# Side-chain substitutions in an antibody Fv against PhnA

Target, the alkylphosphonate utilization operon protein PhnA from Streptococcaceae: MTLPKCPHCGSEFTYELSDTTFGCSECGNDFTQADIDNASDKFVVLDSVGTELADGDDVIIVQDLPVKGMPKPIKKGTKAKNIRINENGKNGHFIDAKIDGFGAIGLKGSVVKKG

Starting Fv: VH: EVQLVESGGGLVQPGGSLRLSCAASGFTFSDYDMNWVRQAPGKGLEWVGEIDAKSIVITTHYAESVKGRFTISRDDSKNSLYLQMNSLKTEDTAVYYCARRDYGKRSRSHYGFSLDPWGQGTTVTVSS VL: DIVMTQTPLSLSVTPGQPASISCKSSQSFPPRAARYIINWVLQKPGQSPQRLIYELSKSASGVPDRFSGSGSGTDFTLKISRVEAEDVGVYYCMQQLRPYTFGQGTKLEIK

Structure prediction before any mutation:
């Protein structure tokens, strides 16, 4: 059984408090798996229902999306295959997608669903 | 320093219209999603809707209770957020807050998401 | 819509004693997702709401270290290790998938 290091102080002297929480005997802070994950340098993008997205996933547009300079919106139900996660996307547009009729479009997780 | 100030509240009859404003200062307004949240007298908080930061894709979101009646807009040149409320009902009576969606300071791993700051609120009363 | 259910809805606490507020969601959130979704908000008497806990467990600026947030799955908890008089107000849990939803609120009073 391998207990996690404390994300606050780095101590190996940790213990379980519950199925979801741990304690640190060195600094006294309690922490969760979410705290451990937050201390790592991994970038996470969630879809509109909280599902984690990754490179190569397919997504479905969950609402009509007006696009500046285009006569028609991207319609709800449009599928975008083989997305790429772009950590450098502006203003939360972390999903690079190619959409027929619109080309390459940056999207927010709030307007897609994995699938 | 970072401030949101709502205005435009007042007394209006059922079926009427009202436009709320939220003046932003102390941050780059165009970079942030903005929200409206309301609180009926003696009740809890209820999310009204969100307008995304400026992008090629224009996105708004609304609570079901206000869809078709309320419209959120923004004018980035004036650092202002707006709520156009039409077909008002007595159950729309509330204090209306604007709130910025703060992505948080980017850490080594993740963005944080929260509403911060909140404005002081403006009161809307819908009654005969 | 995701329903957030708080218990208790009212809490009367002797100063110096601990307090614990439960928030249950109608949808399960794995730990990696929960930190982007679950927040706690405090509304002190006569004031607008203010951020208390964000990213599940991080304290906002100026929040004393006696406040802590935790949880995963459907079960989330706000703890106050030693309640003080300035802690009075209404505590809301909140989830940030659209539509955003709040718990009913927990009113904290001093006994």
């Amino acid at each position: 059984m391998t207990l996690p290091k404390c994300p606050h102080c780095g101590s190996e002297f940790t213990y379980e408090l519950s199925d979801t929480t741990f304690g640190c005997s060195e600094c006294g802070n309690d922490f969760t798996q979410a705290d451990i994950d937050n201390a790592s340098d991994k970038f996470v993008v969630l879809d509109s229902v909280g599902t984690e997205l990754a490179d190569g996933d397919d997504v479905i547009i969950v609402q009509d999306l007006p696009v500046k300079g285009m006569p028609k919106p991207i319609k709800k139900g449009t599928k975008a295959k083989n997305i790429r996660i772009n950590e450098n996307g502006k203003n939360g547009h972390f999903i690079d997608a190619k959409i027929d009729g619109f080309g390459a479009i940056g999207l927010k997780g709030s307007v897609v669903k994995k699938g | 320093e970072v401030q949101l100030v709502e205005s435009g509240g007042g007394l209006v009859q059922p079926g009427g219209s009202l436009r709320l404003s939220c003046a932003a200062s102390g941050f780059t307004f165009s970079d942030y999603d903005m929200n409206w949240v309301r609180q009926a007298p003696g009740k809890g908080l209820e999310w009204v809707g969100e307008i995304d930061a400026k992008s090629i894709v224009i996105t708004t979101h609304y609570a079901e209770s206000v869809k078709g009646r309320f419209t959120i807009s923004r004018d980035d040149s004036k650092n202002s957020l707006y709520l156009q409320m039409n077909s008002l009902k007595t159950e729309d009576t509330a204090v209306y807050y604007c709130a910025r969606r703060d992505y948080g300071k980017r850490s080594r791993s993740h963005y944080g998401f929260s509403l911060d700051p909140w404005g002081q609120g403006t009161t809307v009363t819908v009654s005969s | 819509d995701i329903v957030m259910t708080q218990t208790p809805l009212s809490l009367s606490v002797t100063p110096g004693q601990p307090a614990s507020i439960s928030c249950k969601s109608s949808q399960s959130f794995p730990p990696r997702a929960a930190r982007y979704i679950i927040n706690w908000v405090l509304q002190k008497p006569g004031q607008s709401p203010q951020r208390l806990i964000y990213e599940l467990s991080k304290s906002a600026s100026g929040v004393p270290d006696r406040f802590s947030g935790s949880g995963s799955g459907t079960d989330f908890t706000l703890k106050i290790s030693r309640v003080e008089a300035e802690d009075v107000g209404v505590y809301y849990c909140m989830q940030q998938l659209r539509p955003y939803t709040f718990g009913q609120g927990t009113k904290l009073e001093i006994k």

Binder residues are marked HC (heavy chain) or LC (light chain) and numbered sequentially along each chain; unmarked residues belong to the target. All structures and binding effects here are computed, not measured.

The site consists mostly of target loops. HC CDR2 runs alongside Leu65 to Lys68, while HC Asp33 and HC Asp52 form salt bridges with Lys108. The light chain covers a nonpolar patch of Val44, Leu46 and Val49. Each mutant is compared with the parent sequence, meaning the best design so far.

## HC R108K and LC E55R

Do HC R108K and LC E55R help or hurt?

Result: They hurt predicted binding, so the parent sequence stays.

In CDR3, HC Arg108 rests against Asp41, whereas lysine only grazes Phe43. LC position 55, previously without a lasting contact, gains a salt bridge to Asp41. That new charge pair may not repay what is lost.

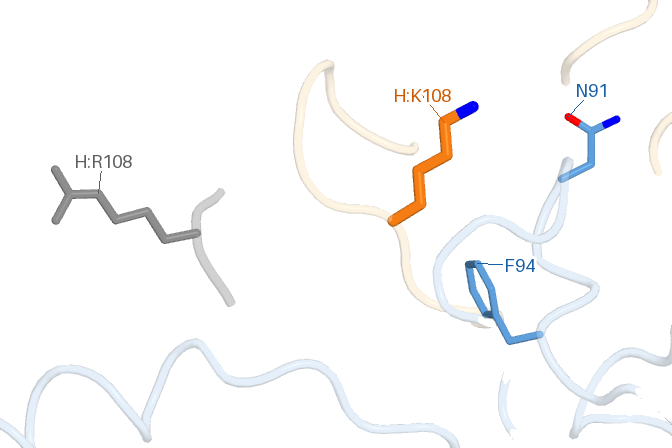
HC R108K near target Asn91 and Phe94, with the old binder overlaid on the new pose, the old side chain gray, the new one orange and target residues blue. Here and below, any dashes link polar atoms that lie close in one sampled model; the text follows the consensus of the predictions, so the two can differ.

## LC R98H

Could LC R98H boost affinity for the target?

Result: Yes, predicted binding improves, and this mutant becomes the parent sequence.

Arginine and histidine both merely brush Ser110 from this CDR3 position. Elsewhere, HC Ile58 gains packing against Pro66. Histidine is shorter and mostly uncharged, but its own contacts do not explain the gain.

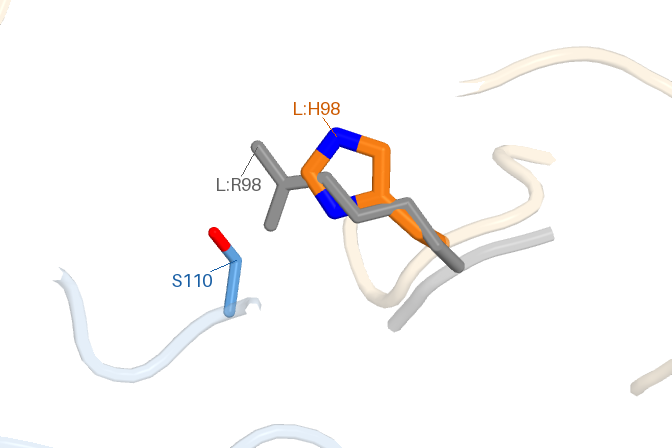
LC R98H beside target Ser110.

## LC P31H

Suppose you could order the LC P31H mutant: should it bind better or worse than the parent sequence?

Result: Neither; predicted binding is about the same, and proline stays.

This CDR1 proline lies against Gly10. Histidine instead meets Ala34 and Asp37, hydrogen bonding to the latter. LC Gln27 gains a hydrogen bond to the Val49 backbone, while HC Ser55 loses packing against His93. The gains and losses appear to cancel.

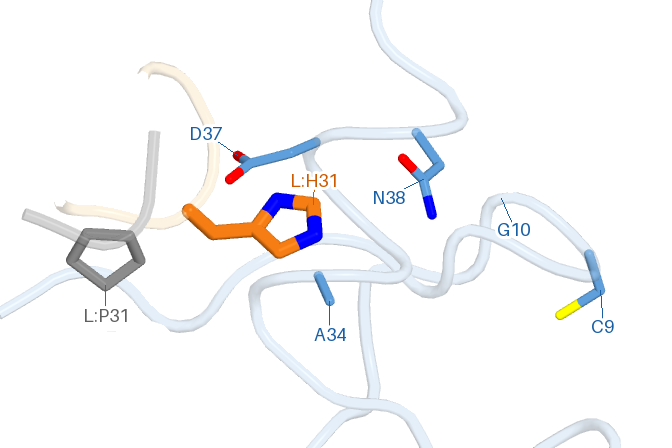
LC P31H with target Gly10, Ala34 and Asp37.

## LC R35K and LC L97W

True or false: LC R35K with LC L97W strengthens binding.

Result: False; predicted binding is far weaker, and both are discarded.

LC Lys35 trades arginine's faint contacts for a salt bridge to Asp41. In CDR3, LC Leu97 sits against Val49, while tryptophan spreads across Ser48, Val49 and Gly50. The pose shifts: HC Ile56 reaches Ile105, but LC Ala33 and LC Tyr36 lose Leu46. The bulky indole may pry the light chain off that patch, though neither substitution is tested alone.

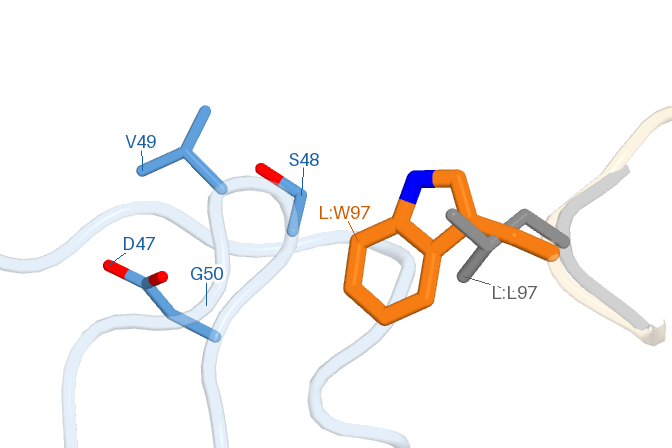
LC L97W with target Ser48, Val49 and Gly50, the old binder overlaid on the new pose.

## HC I58Y and HC R106I

Does the Fv bind better with HC I58Y and HC R106I?

Result: No, it is predicted to bind worse, and neither is kept.

In CDR2, HC Tyr58 preserves the backbone hydrogen bond to Pro66 but loses isoleucine's packing there. In CDR3, HC Ile106 gives up arginine's salt bridge to Glu87 and finds no steady partner. Either loss could matter, although the shifted pose lets HC His61 hydrogen bond to Gln63.

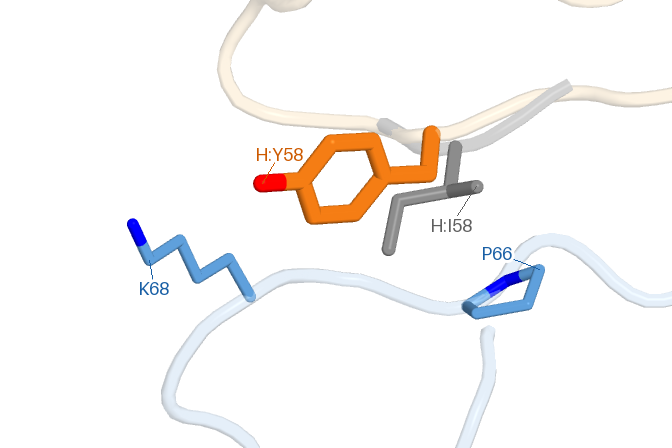
HC I58Y beside target Pro66 and Lys68.

## HC D33N and LC Y36F

Do HC D33N and LC Y36F help or hurt?

Result: They hurt computed binding, and the parent sequence stands.

Neutralizing HC Asp33 turns its salt bridge with Lys108 into a hydrogen bond. LC Phe36 covers Val44 and Leu46 as tyrosine does. Elsewhere, the heavy chain gains packing at Ile105 and Val111 and loses some at His93. The missing charge is a plausible cause, but the pair does not isolate it.

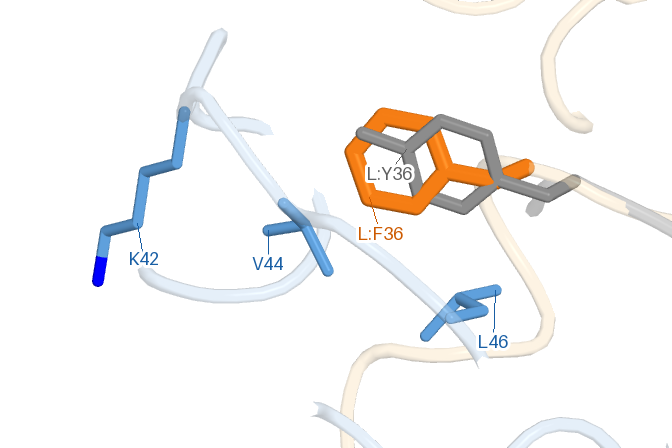
LC Y36F with target Lys42, Val44 and Leu46.

## HC Y111N

Could HC Y111N raise affinity?

Result: No, binding is expected to stay level, so tyrosine remains.

This CDR3 tyrosine has no persistent target contact, and asparagine only skims Leu46. The ring seems to contribute little in this pose.

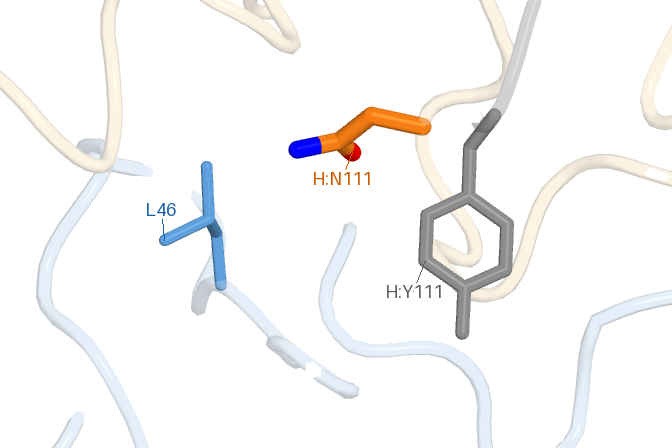
HC Y111N near target Leu46, the old binder overlaid on the new pose.

## HC D52A and HC R101Y

If you order the mutant with HC D52A and HC R101Y, should you expect better or worse binding?

Result: Far better, by prediction, and it becomes the parent sequence.

HC Ala52 still nestles against Lys108 but forfeits aspartate's salt bridge. HC Arg101 holds a positive charge near that same lysine; tyrosine removes it without making a steady contact. The pose shifts, adding hydrogen bonds from HC His61 to Ser110 and LC Tyr36 to the Val44 backbone, and losing one from HC Ser55 to His93. Relief of repulsion may outweigh the lost bridge, or alanine may simply fit better; the credit belongs to the pair.

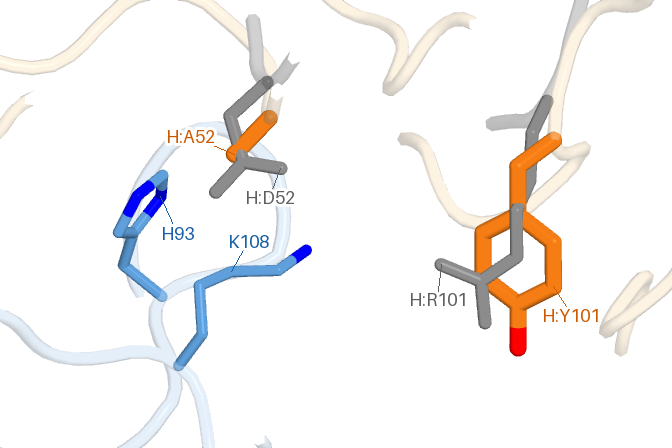
HC D52A and HC R101Y with target His93 and Lys108.

## HC A52E and LC Q27D

True or false: HC A52E with LC Q27D strengthens binding.

Result: False; modelled binding falls sharply, and both are dropped.

HC Glu52 lies against Lys108 like alanine and adds a hydrogen bond to Ser110, but restores no salt bridge. LC Asp27 loses glutamine's faint contact with Val49, while HC Thr59 gains packing against Val111. Burying a larger, charged group at HC position 52 may be costly, although the light-chain substitution could contribute.

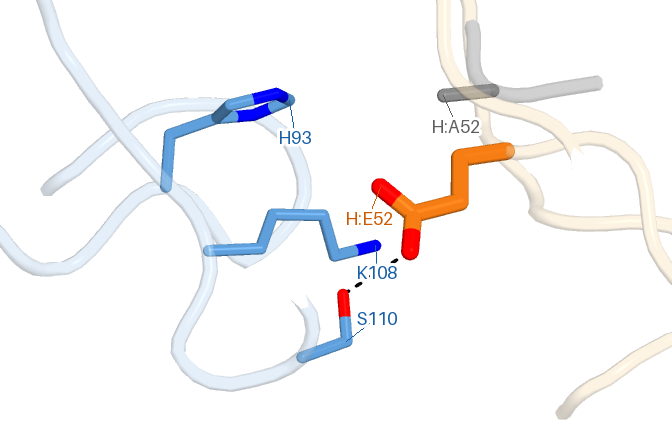
HC A52E with target His93, Lys108 and Ser110.

## HC S30Y and HC D31Y

Does the Fv bind better with HC S30Y and HC D31Y?

Result: Yes, predicted binding improves, and both join the parent sequence.

In CDR1, HC Ser30 makes a backbone hydrogen bond to Asn91, which HC Asp31 hardly reaches. Both tyrosines press against Asn91 in a shifted pose. Their broad rings probably cover this loop better, though their separate shares are unknown.

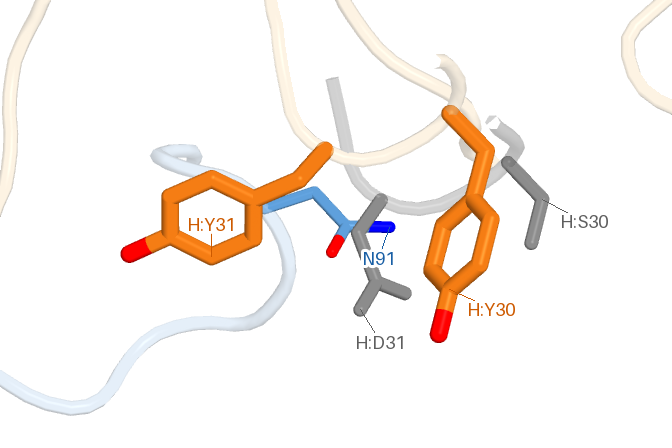
HC S30Y and HC D31Y beside target Asn91.

## HC S55Q and LC K58H

Do HC S55Q and LC K58H help or hurt?

Result: They hurt predicted binding, and neither carries forward.

HC Gln55 leans on His93, as serine does. LC His58 meets Asn38, where lysine has no lasting contact. The pose moves, but these contacts do not explain the decline.

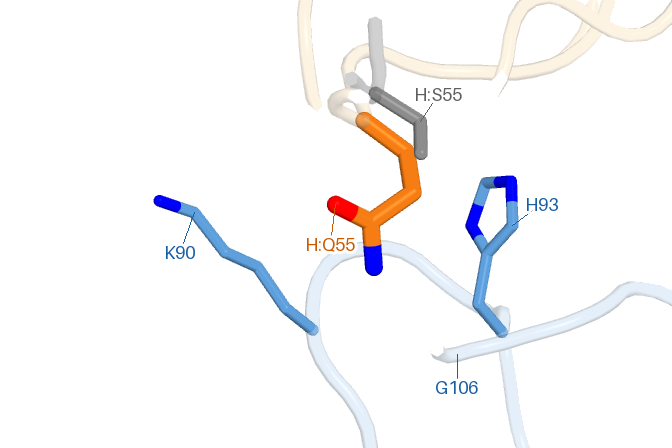
HC S55Q with target Lys90, His93 and Gly106.

## HC Y31N and LC Y36V

Could HC Y31N and LC Y36V boost affinity?

Result: No, computed binding stays level, and the parent sequence is retained.

HC Asn31 loses most of tyrosine's contact with Asn91. LC Val36 gives up hydrogen bonds to the Lys42 and Val44 backbones but touches Leu46 as well as Val44. As the pose shifts, HC Tyr111 meets Phe43 and LC Arg35 hydrogen bonds to the Lys42 backbone, perhaps compensating.

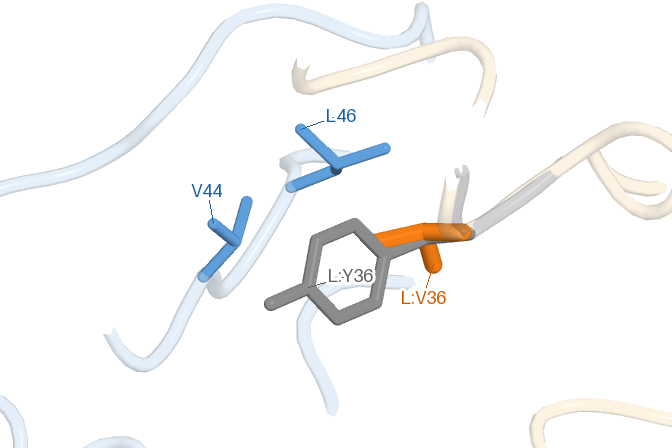
LC Y36V with target Val44 and Leu46, the old binder overlaid on the new pose.

## LC Y36L

Would an order for LC Y36L get you a stronger or weaker binder?

Result: Neither; predicted binding is similar, and tyrosine stays.

Leucine also exchanges tyrosine's hydrogen bonds for contact with Leu46 while keeping Val44, and LC Arg32 settles against Lys42. This single substitution suggests that nonpolar packing can stand in for those bonds.

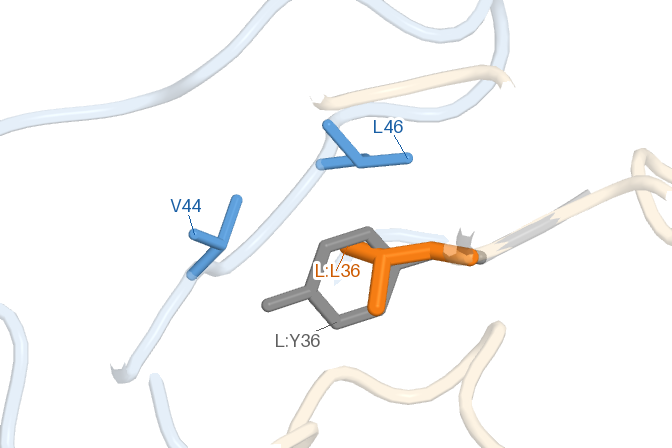
LC Y36L with target Val44 and Leu46, the old binder overlaid on the new pose.

## HC R108A

True or false: HC R108A strengthens binding.

Result: False; predicted binding is essentially unchanged, and arginine remains.

In this parent sequence, HC Arg108 only grazes Ala39; after a pose shift, alanine brushes His8. The long, charged side chain appears dispensable here.

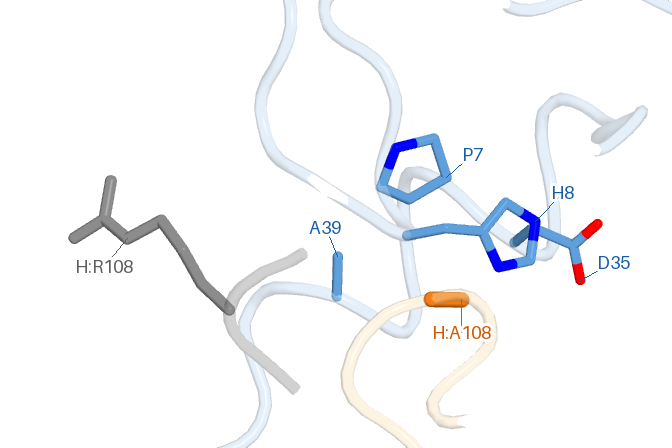
HC R108A near target His8 and Ala39, the old binder overlaid on the new pose.

## HC I56R and HC Y103M

Does the Fv bind better with HC I56R and HC Y103M?

Result: No, modelled binding is about the same, and neither is adopted.

HC Arg56 keeps isoleucine's Val67 packing and backbone pairing with Lys68, adding a hydrogen bond to the Ala104 backbone. HC Met103 still covers Gly92 and Phe94 but loses tyrosine's hydrogen bonds to the Asn91 and Gly92 backbones. HC Ile58 also reaches Lys68. These effects may offset one another.

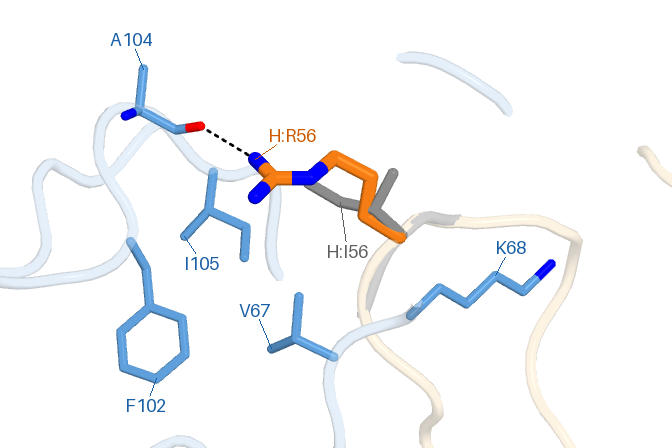
HC I56R with target Val67, Lys68 and Ala104, the old binder overlaid on the new pose.

## LC R98H with HC S30Y, D31Y, D52A and R101Y

The best-ranked design carries these five substitutions. It is predicted to bind far better than the start, with a confidently modelled interface.

Final Fv: VH: EVQLVESGGGLVQPGGSLRLSCAASGFTFYYYDMNWVRQAPGKGLEWVGEIAAKSIVITTHYAESVKGRFTISRDDSKNSLYLQMNSLKTEDTAVYYCARYDYGKRSRSHYGFSLDPWGQGTTVTVSS VL: DIVMTQTPLSLSVTPGQPASISCKSSQSFPPRAARYIINWVLQKPGQSPQRLIYELSKSASGVPDRFSGSGSGTDFTLKISRVEAEDVGVYYCMQQLHPYTFGQGTKLEIK

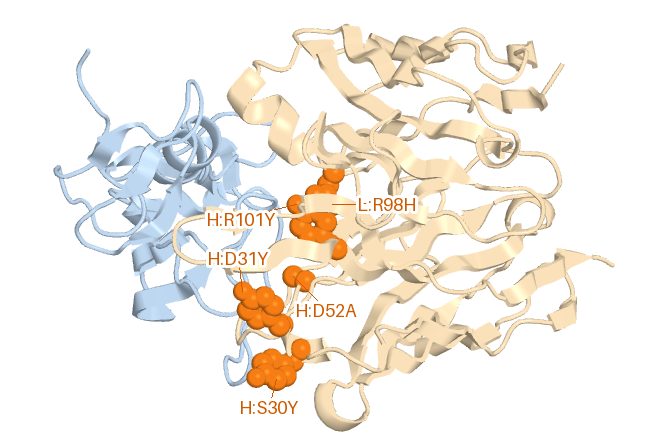
The final complex, with the target pale blue, the binder pale orange and side chains that differ from the start as orange spheres.

## What the predictions favor for PhnA

Around Lys108, the predictions favor an acidic HC Asp33, a small HC Ala52 and an uncharged HC position 101, although each preference comes from paired substitutions. At Asn91, they favor aromatic cover from HC Tyr30 and HC Tyr31, with HC Tyr103 over Gly92 and Phe94.

Along Leu65 to Lys68, the favored design pairs backbones through HC Ile56 and HC Ile58 and supplies aliphatic packing through HC Val57 and HC Ile58. The Val44, Leu46 and Val49 patch suits nonpolar LC Ala33, LC Ile37 and LC Leu97. LC position 36 accepts tyrosine or leucine, and histidine outranks arginine at LC position 98.

The predictions caution against glutamate at HC position 52, bulky rings at LC position 97 or HC position 58, and removing the charge of HC Asp33 or HC Arg106, each part of a losing pair. Extra contacts alone are a poor guide: favor those that leave existing packing intact.